User: The target is a t-SNARE coiled-coil homology domain-containing protein from Thalassomonas.

Target sequence: MTNESSSSSGSDDPLSKIVAFTEQQQEKTQELIDATQKTMDAFKPFEQATEINTQVEELMASVQEQLEKSMTAINQQMENINQGTG

Starting minibinder: SEERRRIIEAIKTLSDLLEKLAKLSPDREARRFFRRLRRDLLRAAESTDDPARLGRIAARYAERAYRFLRSR

Predicted structure:
């Protein structure tokens, strides 16, 4: 049984897949930001808070840098698709 | 104790963070690493009821997650 084939338009093309992937990545990134803040708040009253929160902040900075590179590449991909056809 | 309960709750927030890192990771090795790290963190937290030891366990696992990302 194949429901995603010919009766559904837009959702199977490469541009729609890039948009869906981007939206999923943005949602996951927001969840990570929220979890980062929750983790830092939870450890705040403990002696190890400075060490743990430094590591968690550096984790977030690293993820944000990788995300920025990925979004730049995705935007270039989308621009190449648009210019290649028109 | 209340302190023990609070640091166990904090460790659970760290374990949730590791799962979200796994879900965001683009490659299979990274996803596997963060999920294994999460399991090991929770297991290590079960080995002691001492809040100071639990705090050091949390710090160790946060550092391991950071080192892994930095090595990439």
């Amino acid at each position: 049984m194949t429901n995603e084939s010919s009766s559904s338009s837009g959702s199977d093309d490469p541009l729609s897949k890039i948009v869906a992937f981007t939206e999923q990545q943005q949602e996951k990134t927001q969840e990570l930001i929220d979890a980062t803040q929750k983790t830092m708040d939870a450890f705040k009253p403990f002696e190890q808070a400075t060490e743990i929160n430094t590591q968690v902040e550096e984790l977030m900075a690293s993820v944000q840098e990788q995300l920025e590179k990925s979004m730049t590449a995705i935007n270039q991909q989308m621009e190449n698709i648009n210019q290649g056809t028109g | 104790s209340e302190e023990r309960r609070r640091i166990i709750e904090a460790i659970k927030t760290l374990s949730d963070l590791l799962e979200k890192l796994a879900k965001l990771s683009p490659d299979r090795e990274a996803r596997r690493f963060f999920r294994r790290l999460r399991r090991d963190l929770l297991r290590a937290a079960e080995s002691t009821d001492d809040p100071a030891r639990l705090g050091r366990i949390a710090a160790r696992y946060a550092e391991r997650a950071y080192r892994f990302l930095r090595s990439r």

Model: Every structure and outcome here comes from computation, and none from measurement.

User: Binder I11, in helix 1, only grazes target F43. Is the I11Y mutant expected to keep, gain or lose binding?

Model: It is likely to lose a great deal, and the model cannot place it reliably on the target. A tyrosine ring may be too bulky beside F43. The starting design remains the baseline.

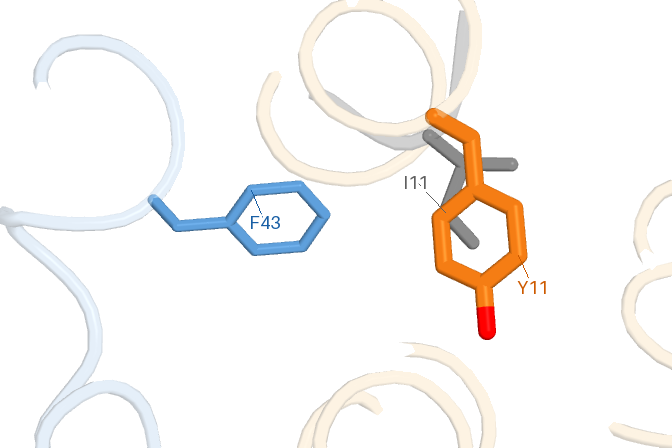
I11Y beside target F43, with the old side chain gray, the new one orange and target residues blue. Each close-up shows one of several predicted models, with close polar atoms joined by dashes; the text counts only contacts that most of the models share.

User: Binder I7, also in helix 1, rests on target F46. Does I7M weaken the interaction?

Model: No, the predicted interaction tightens, and I7M joins the baseline. Methionine keeps F46, a loop residue, and also reaches target F43, probably because its flexible, nonpolar chain can fit against both rings. Binder E3 and A58 pick up target F46 and I52, respectively, while binder L17 loses target V56.

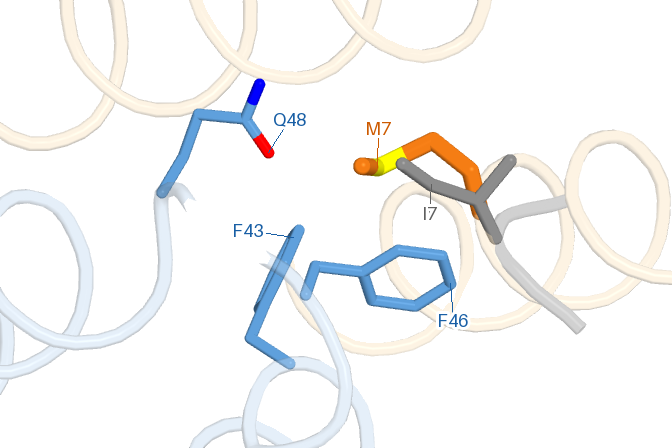
I7M with target F43, F46 and Q48.

User: Binder A58, in helix 3, now sits against target F43 and I52. Is A58G an upgrade?

Model: No, a large predicted downgrade. Glycine loses F43 and only brushes I52. The alanine methyl seems to fill a small hydrophobic space, and glycine may also destabilize the helix.

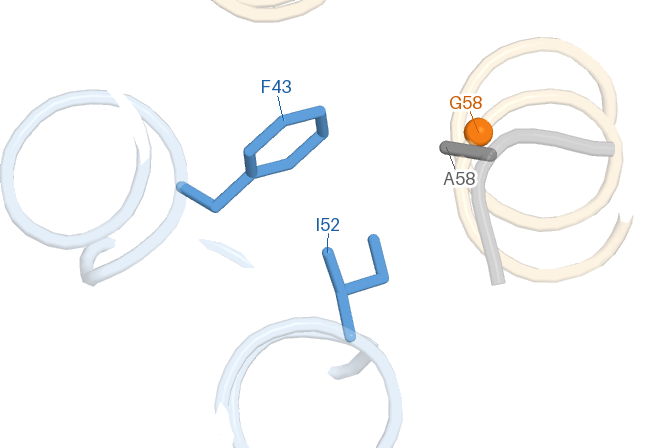
A58G with target F43 and I52.

User: Binder E3, early in helix 1, leans on target F46. If the E3D mutant were made, would it lose grip?

Model: No, its modelled grip stays about the same, and the baseline keeps E3. The shorter aspartate hardly reaches F46, while binder L17 regains target V56. The glutamate's contact seems to contribute little.

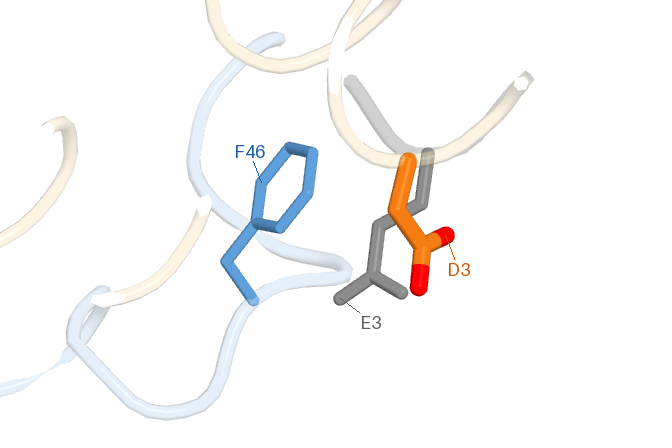
E3D with target F46.

User: Binder A10, in helix 1, lies against target A42 and F43. Would A10V hurt how the binder sticks?

Model: Yes, it is predicted to hurt badly, and no dependable complex emerges. The helices probably approach too closely here to admit a branched side chain.

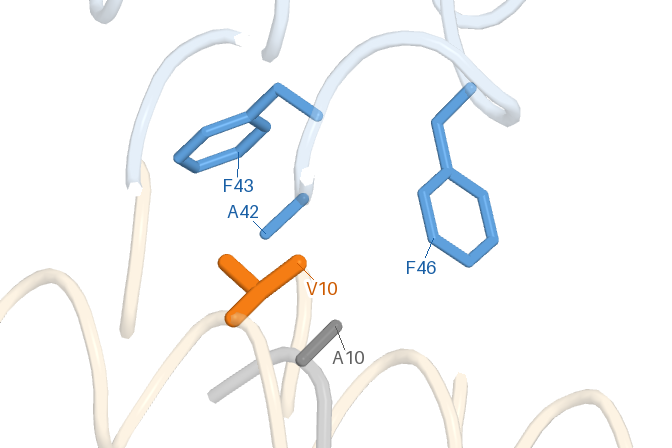
A10V with target A42, F43 and F46.

User: Binder A52, in helix 3, makes only glancing contact with target Q48. Say whether A52L raises binding.

Model: It doesn't; it sharply lowers predicted binding and leaves the binder's placement uncertain. So light a contact does not explain the loss, though leucine may lack room.

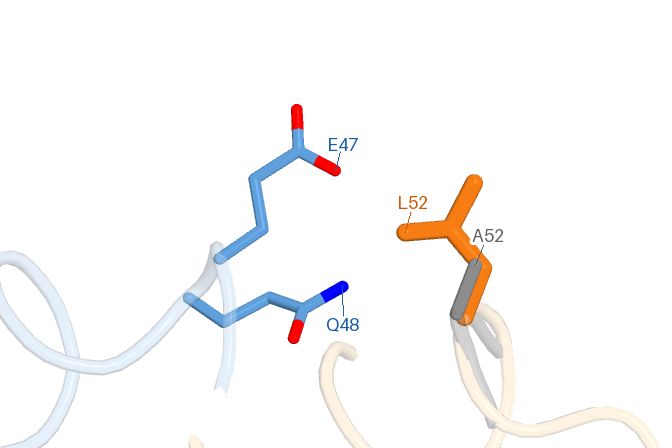
A52L overlaid on the baseline's pose, with target E47 and Q48.

User: Binder L14, in helix 1, contacts target T39 and F43. Should L14Y keep, gain or lose binding?

Model: It is likely to keep it, and L14 stays. Tyrosine holds both contacts and adds target V56, but binder T13 loses its backbone hydrogen bond to T39. There appears to be room for a ring, with the gain and loss perhaps cancelling.

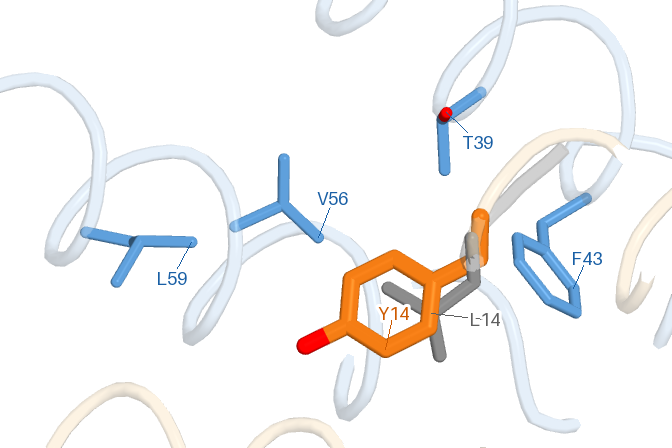
L14Y with target T39, F43, V56 and L59.

User: Back at binder A52, which just skims target Q48, is A52I an upgrade?

Model: No, a steep downgrade in the prediction, with no trustworthy bound structure. Leucine and isoleucine fare alike, which suggests that the trouble is size, wherever the side chain branches.

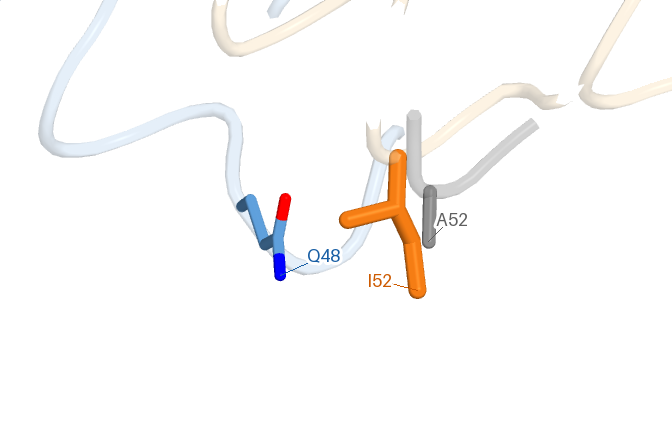
A52I with target Q48.

User: Binder L21, in helix 1, nestles against target L32 and L59. Would the L21P mutant lose grip?

Model: Yes, its grip is expected to loosen greatly, and the model finds no convincing way to seat it. Proline lacks both leucine's nonpolar reach and the backbone NH that a helix needs, so it probably disrupts packing and helix together.

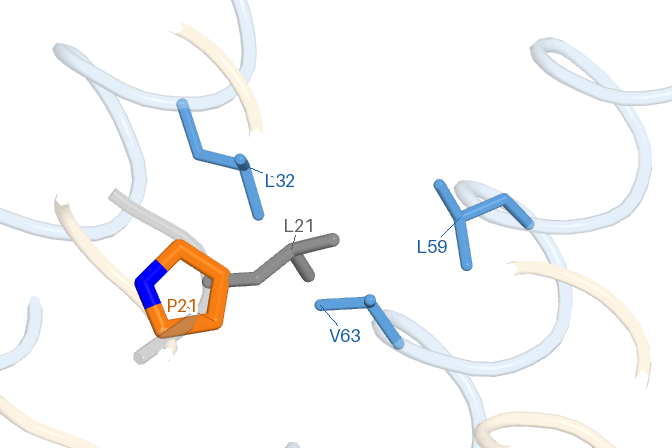
L21P overlaid on the baseline's pose, with target L32, L59 and V63.

User: Binder A10 meets target A42 and F43 with only a methyl for a side chain. Would A10G hurt binding?

Model: Yes, it is predicted to hurt, though less than valine. Glycine scarcely meets either residue, and binder L14 loses F43, although binder A59 gains target I52. Alanine looks like the best fit of the three: valine probably crowds the space, while glycine leaves a gap and favors a helix less.

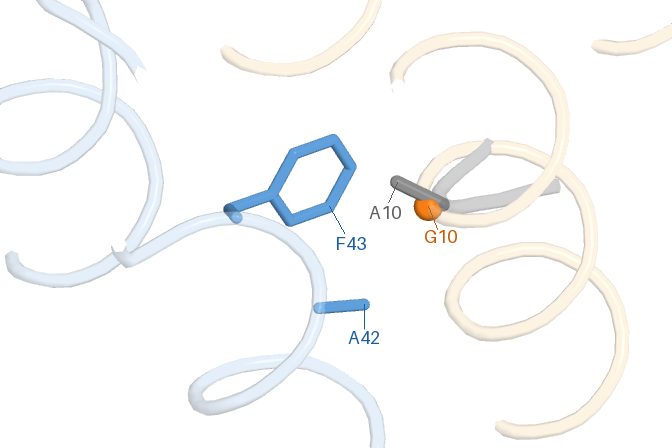
A10G with target A42 and F43.

User: Binder A58 is tucked against target F43 and I52. Does A58D weaken the interaction?

Model: Yes, it greatly weakens the computed interaction, and no reliable arrangement remains. Aspartate would probably bury a charge against two hydrophobic residues. Together with A58G, this suggests a need for a small nonpolar side chain that supports the helix.

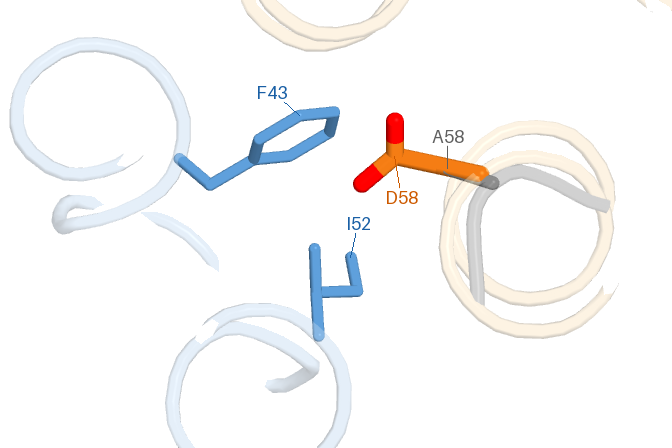
A58D overlaid on the baseline's pose, with target F43 and I52.

User: Binder G55, in helix 3, lightly brushes target Q48 and I52. Is G55S an upgrade?

Model: No, more of a predicted sidegrade, so G55 stays. Serine only grazes I52. Elsewhere, binder T13, L17 and L21 gain target A42, L59 and V63, respectively, while binder E3 loses target F46 and binder M7 and I11 lose target F43. Packing seems to shift along helix 1 without net benefit.

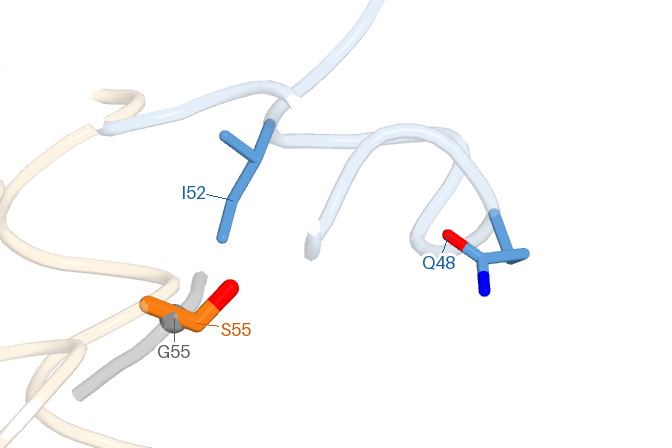
G55S with target Q48 and I52.

User: Binder L17, in helix 1, presses against target L32, A35 and T36. Say whether L17E raises binding.

Model: It doesn't; predicted binding falls steeply, with no credible complex. This largely nonpolar stretch of target helix probably offers little to compensate a buried carboxylate.

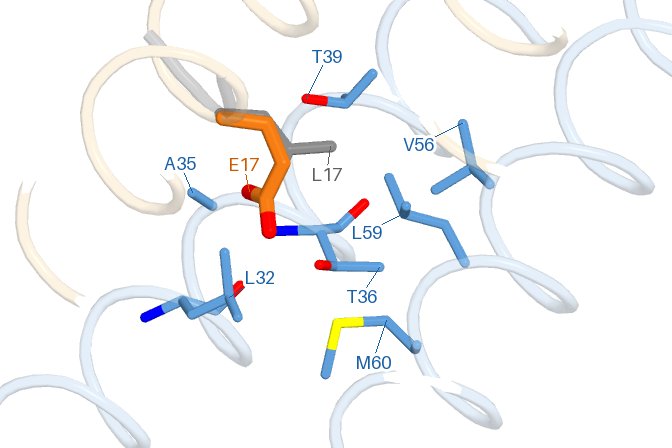
L17E overlaid on the baseline's pose, with target residues including L32, A35 and T36.

User: With the same leucine on target L32, A35 and T36, would the L17Q mutant lose grip?

Model: Yes, its modelled grip loosens greatly, and its placement is again uncertain. Glutamine is neutral, so charge alone cannot explain both losses. The position appears to need hydrophobic packing.

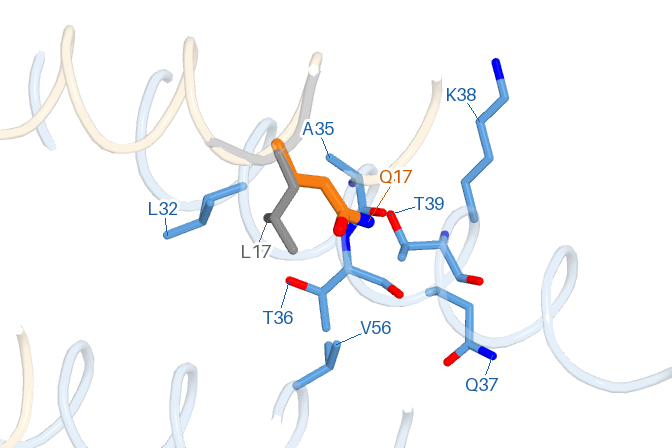
L17Q with target residues including L32, A35, T36 and T39.

User: Binder L69, late in helix 3, contacts target L59 and S62 and has a backbone hydrogen bond to target Q66. Would L69Q hurt how the binder sticks?

Model: No, it is actually predicted to help, and L69Q joins I7M in the baseline. Glutamine lies along target L59 and V63 and hydrogen bonds to Q66. It may suit this mixed surface by combining packing with a polar tip. The gain comes despite binder E3 losing target F46, binder A58 losing target I52, and binder K23 losing a backbone hydrogen bond to target K28.

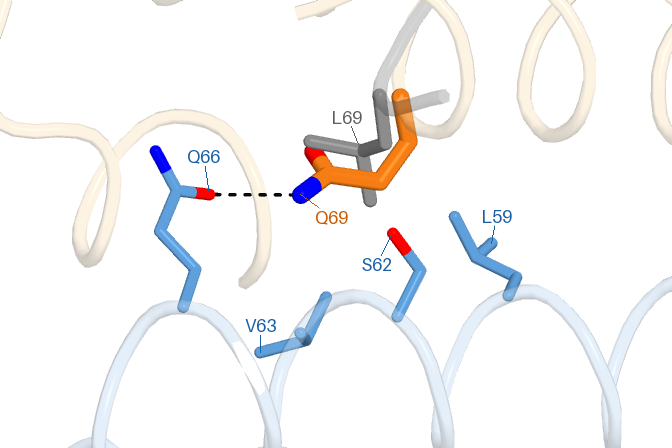
L69Q with target L59, S62, V63 and Q66.

User: Binder L24, late in helix 1, touches target K28 and L67. Is L24Y expected to keep, gain or lose binding?

Model: It is likely to keep it, and the baseline retains L24. Tyrosine contacts target K28, E31 and L32 and hydrogen bonds to E31. However, it gives up L67, and binder L17 and K20 both lose L32, so the new contacts may merely replace old ones.

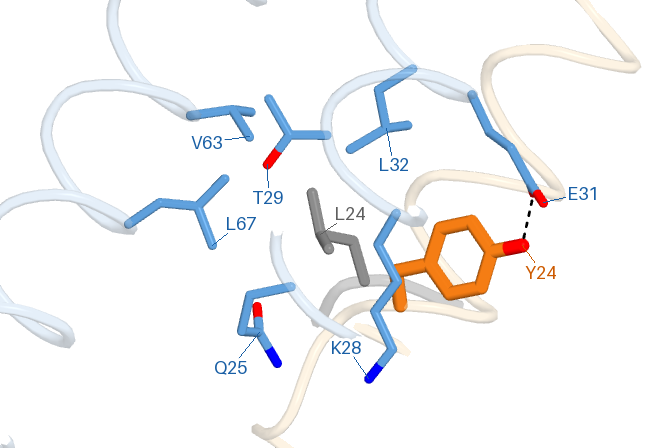
L24Y with target residues including K28, E31, L32 and L67.

User: Binder Y66, in helix 3, currently rests on target E58. Does Y66K weaken the interaction?

Model: No, the computed interaction tightens, and Y66K is carried forward. Lysine forms a salt bridge with E58, hydrogen bonds to target Q55, and lies against E58 and target L59. Binder A58 also regains target I52. The likely advantage is a positive tip that complements the glutamate, on a chain long enough to pack.

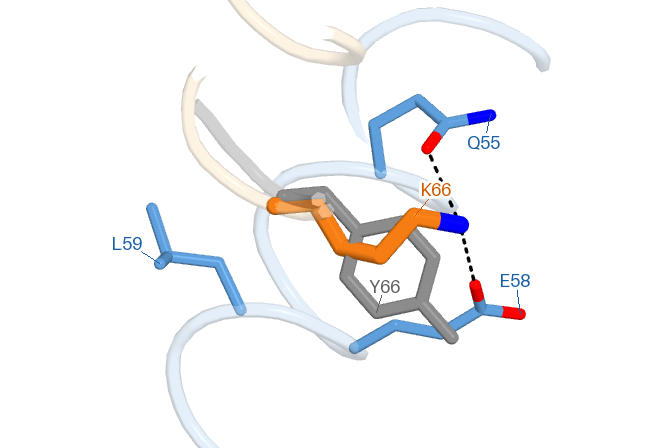
Y66K with target Q55, E58 and L59.

User: In this baseline, binder A10 still sits on target A42 and F43. Is A10V an upgrade here?

Model: No, it is again a large predicted downgrade, without a reliable complex. The mutations in helix 3 apparently do nothing to make room for valine in helix 1.

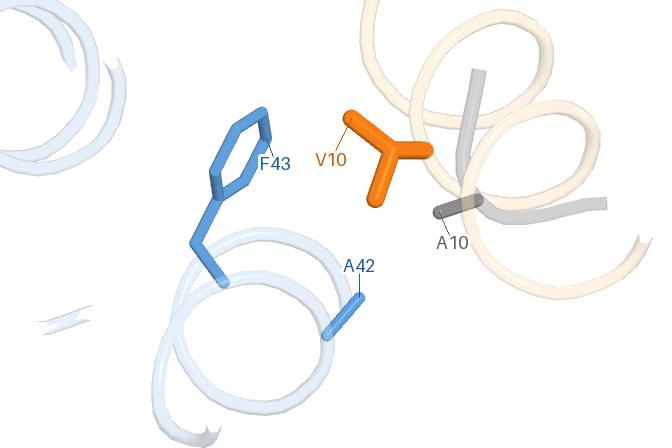
A10V with target A42 and F43.

User: Binder R6, in helix 1, lies against target F46. If the R6Q mutant were made, would it lose grip?

Model: No, its expected grip is essentially unchanged, and R6 stays. Glutamine keeps the contact with F46, which suggests that the positive charge is dispensable.

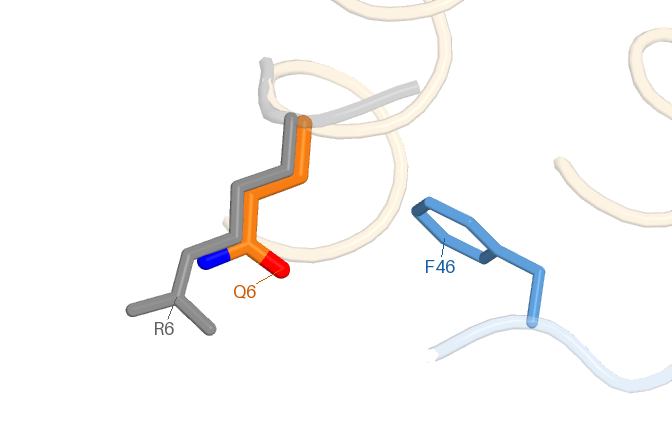
R6Q with target F46.

User: Which design comes out best overall?

Model: The one carrying I7M, Y66K and L69Q. It is predicted to bind far better than the start, and its interface is modelled with confidence.

Final sequence: SEERRRMIEAIKTLSDLLEKLAKLSPDREARRFFRRLRRDLLRAAESTDDPARLGRIAARYAERAKRFQRSR

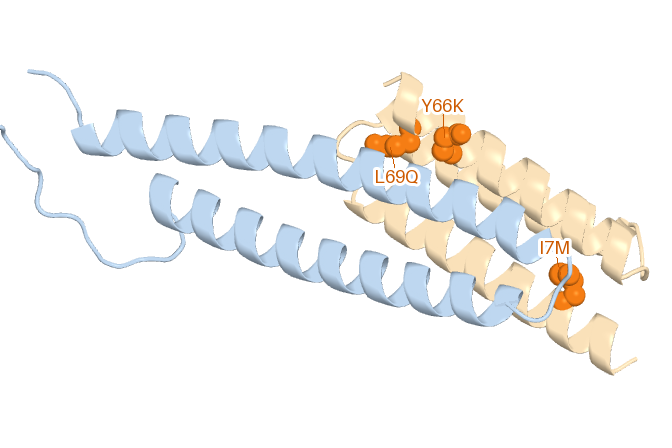
The whole final complex, with the target pale blue, the binder pale orange and side chains that differ from the start as orange spheres.

User: What does this target want from a binder?

Model: The predictions favor a closely fitted hydrophobic face. On binder helix 1, flexible M7 spans target F43 and F46, with binder I11 and L14 also on F43. Binder L17 covers target L32, A35, T36 and T39, and binder L21 bridges target L32 and L59. Alanine is favored at binder positions 10, 52 and 58, where space appears limited.

Late in helix 3, the predictions favor long side chains with polar ends. Binder K66 pairs with target E58 and Q55, and binder Q69 lies on target L59, S62 and V63. Its hydrogen bond to target Q66 is absent from the final model, so that bond may not be essential.

Binder positions 3, 6, 14, 24 and 55 each tolerate the one replacement tried, without predicted gain even where contacts are added. The changes to avoid in the binder are extra bulk at 10, 11 or 52, glycine at 10 or 58, a polar or charged residue at 17, aspartate at 58, and proline at 21.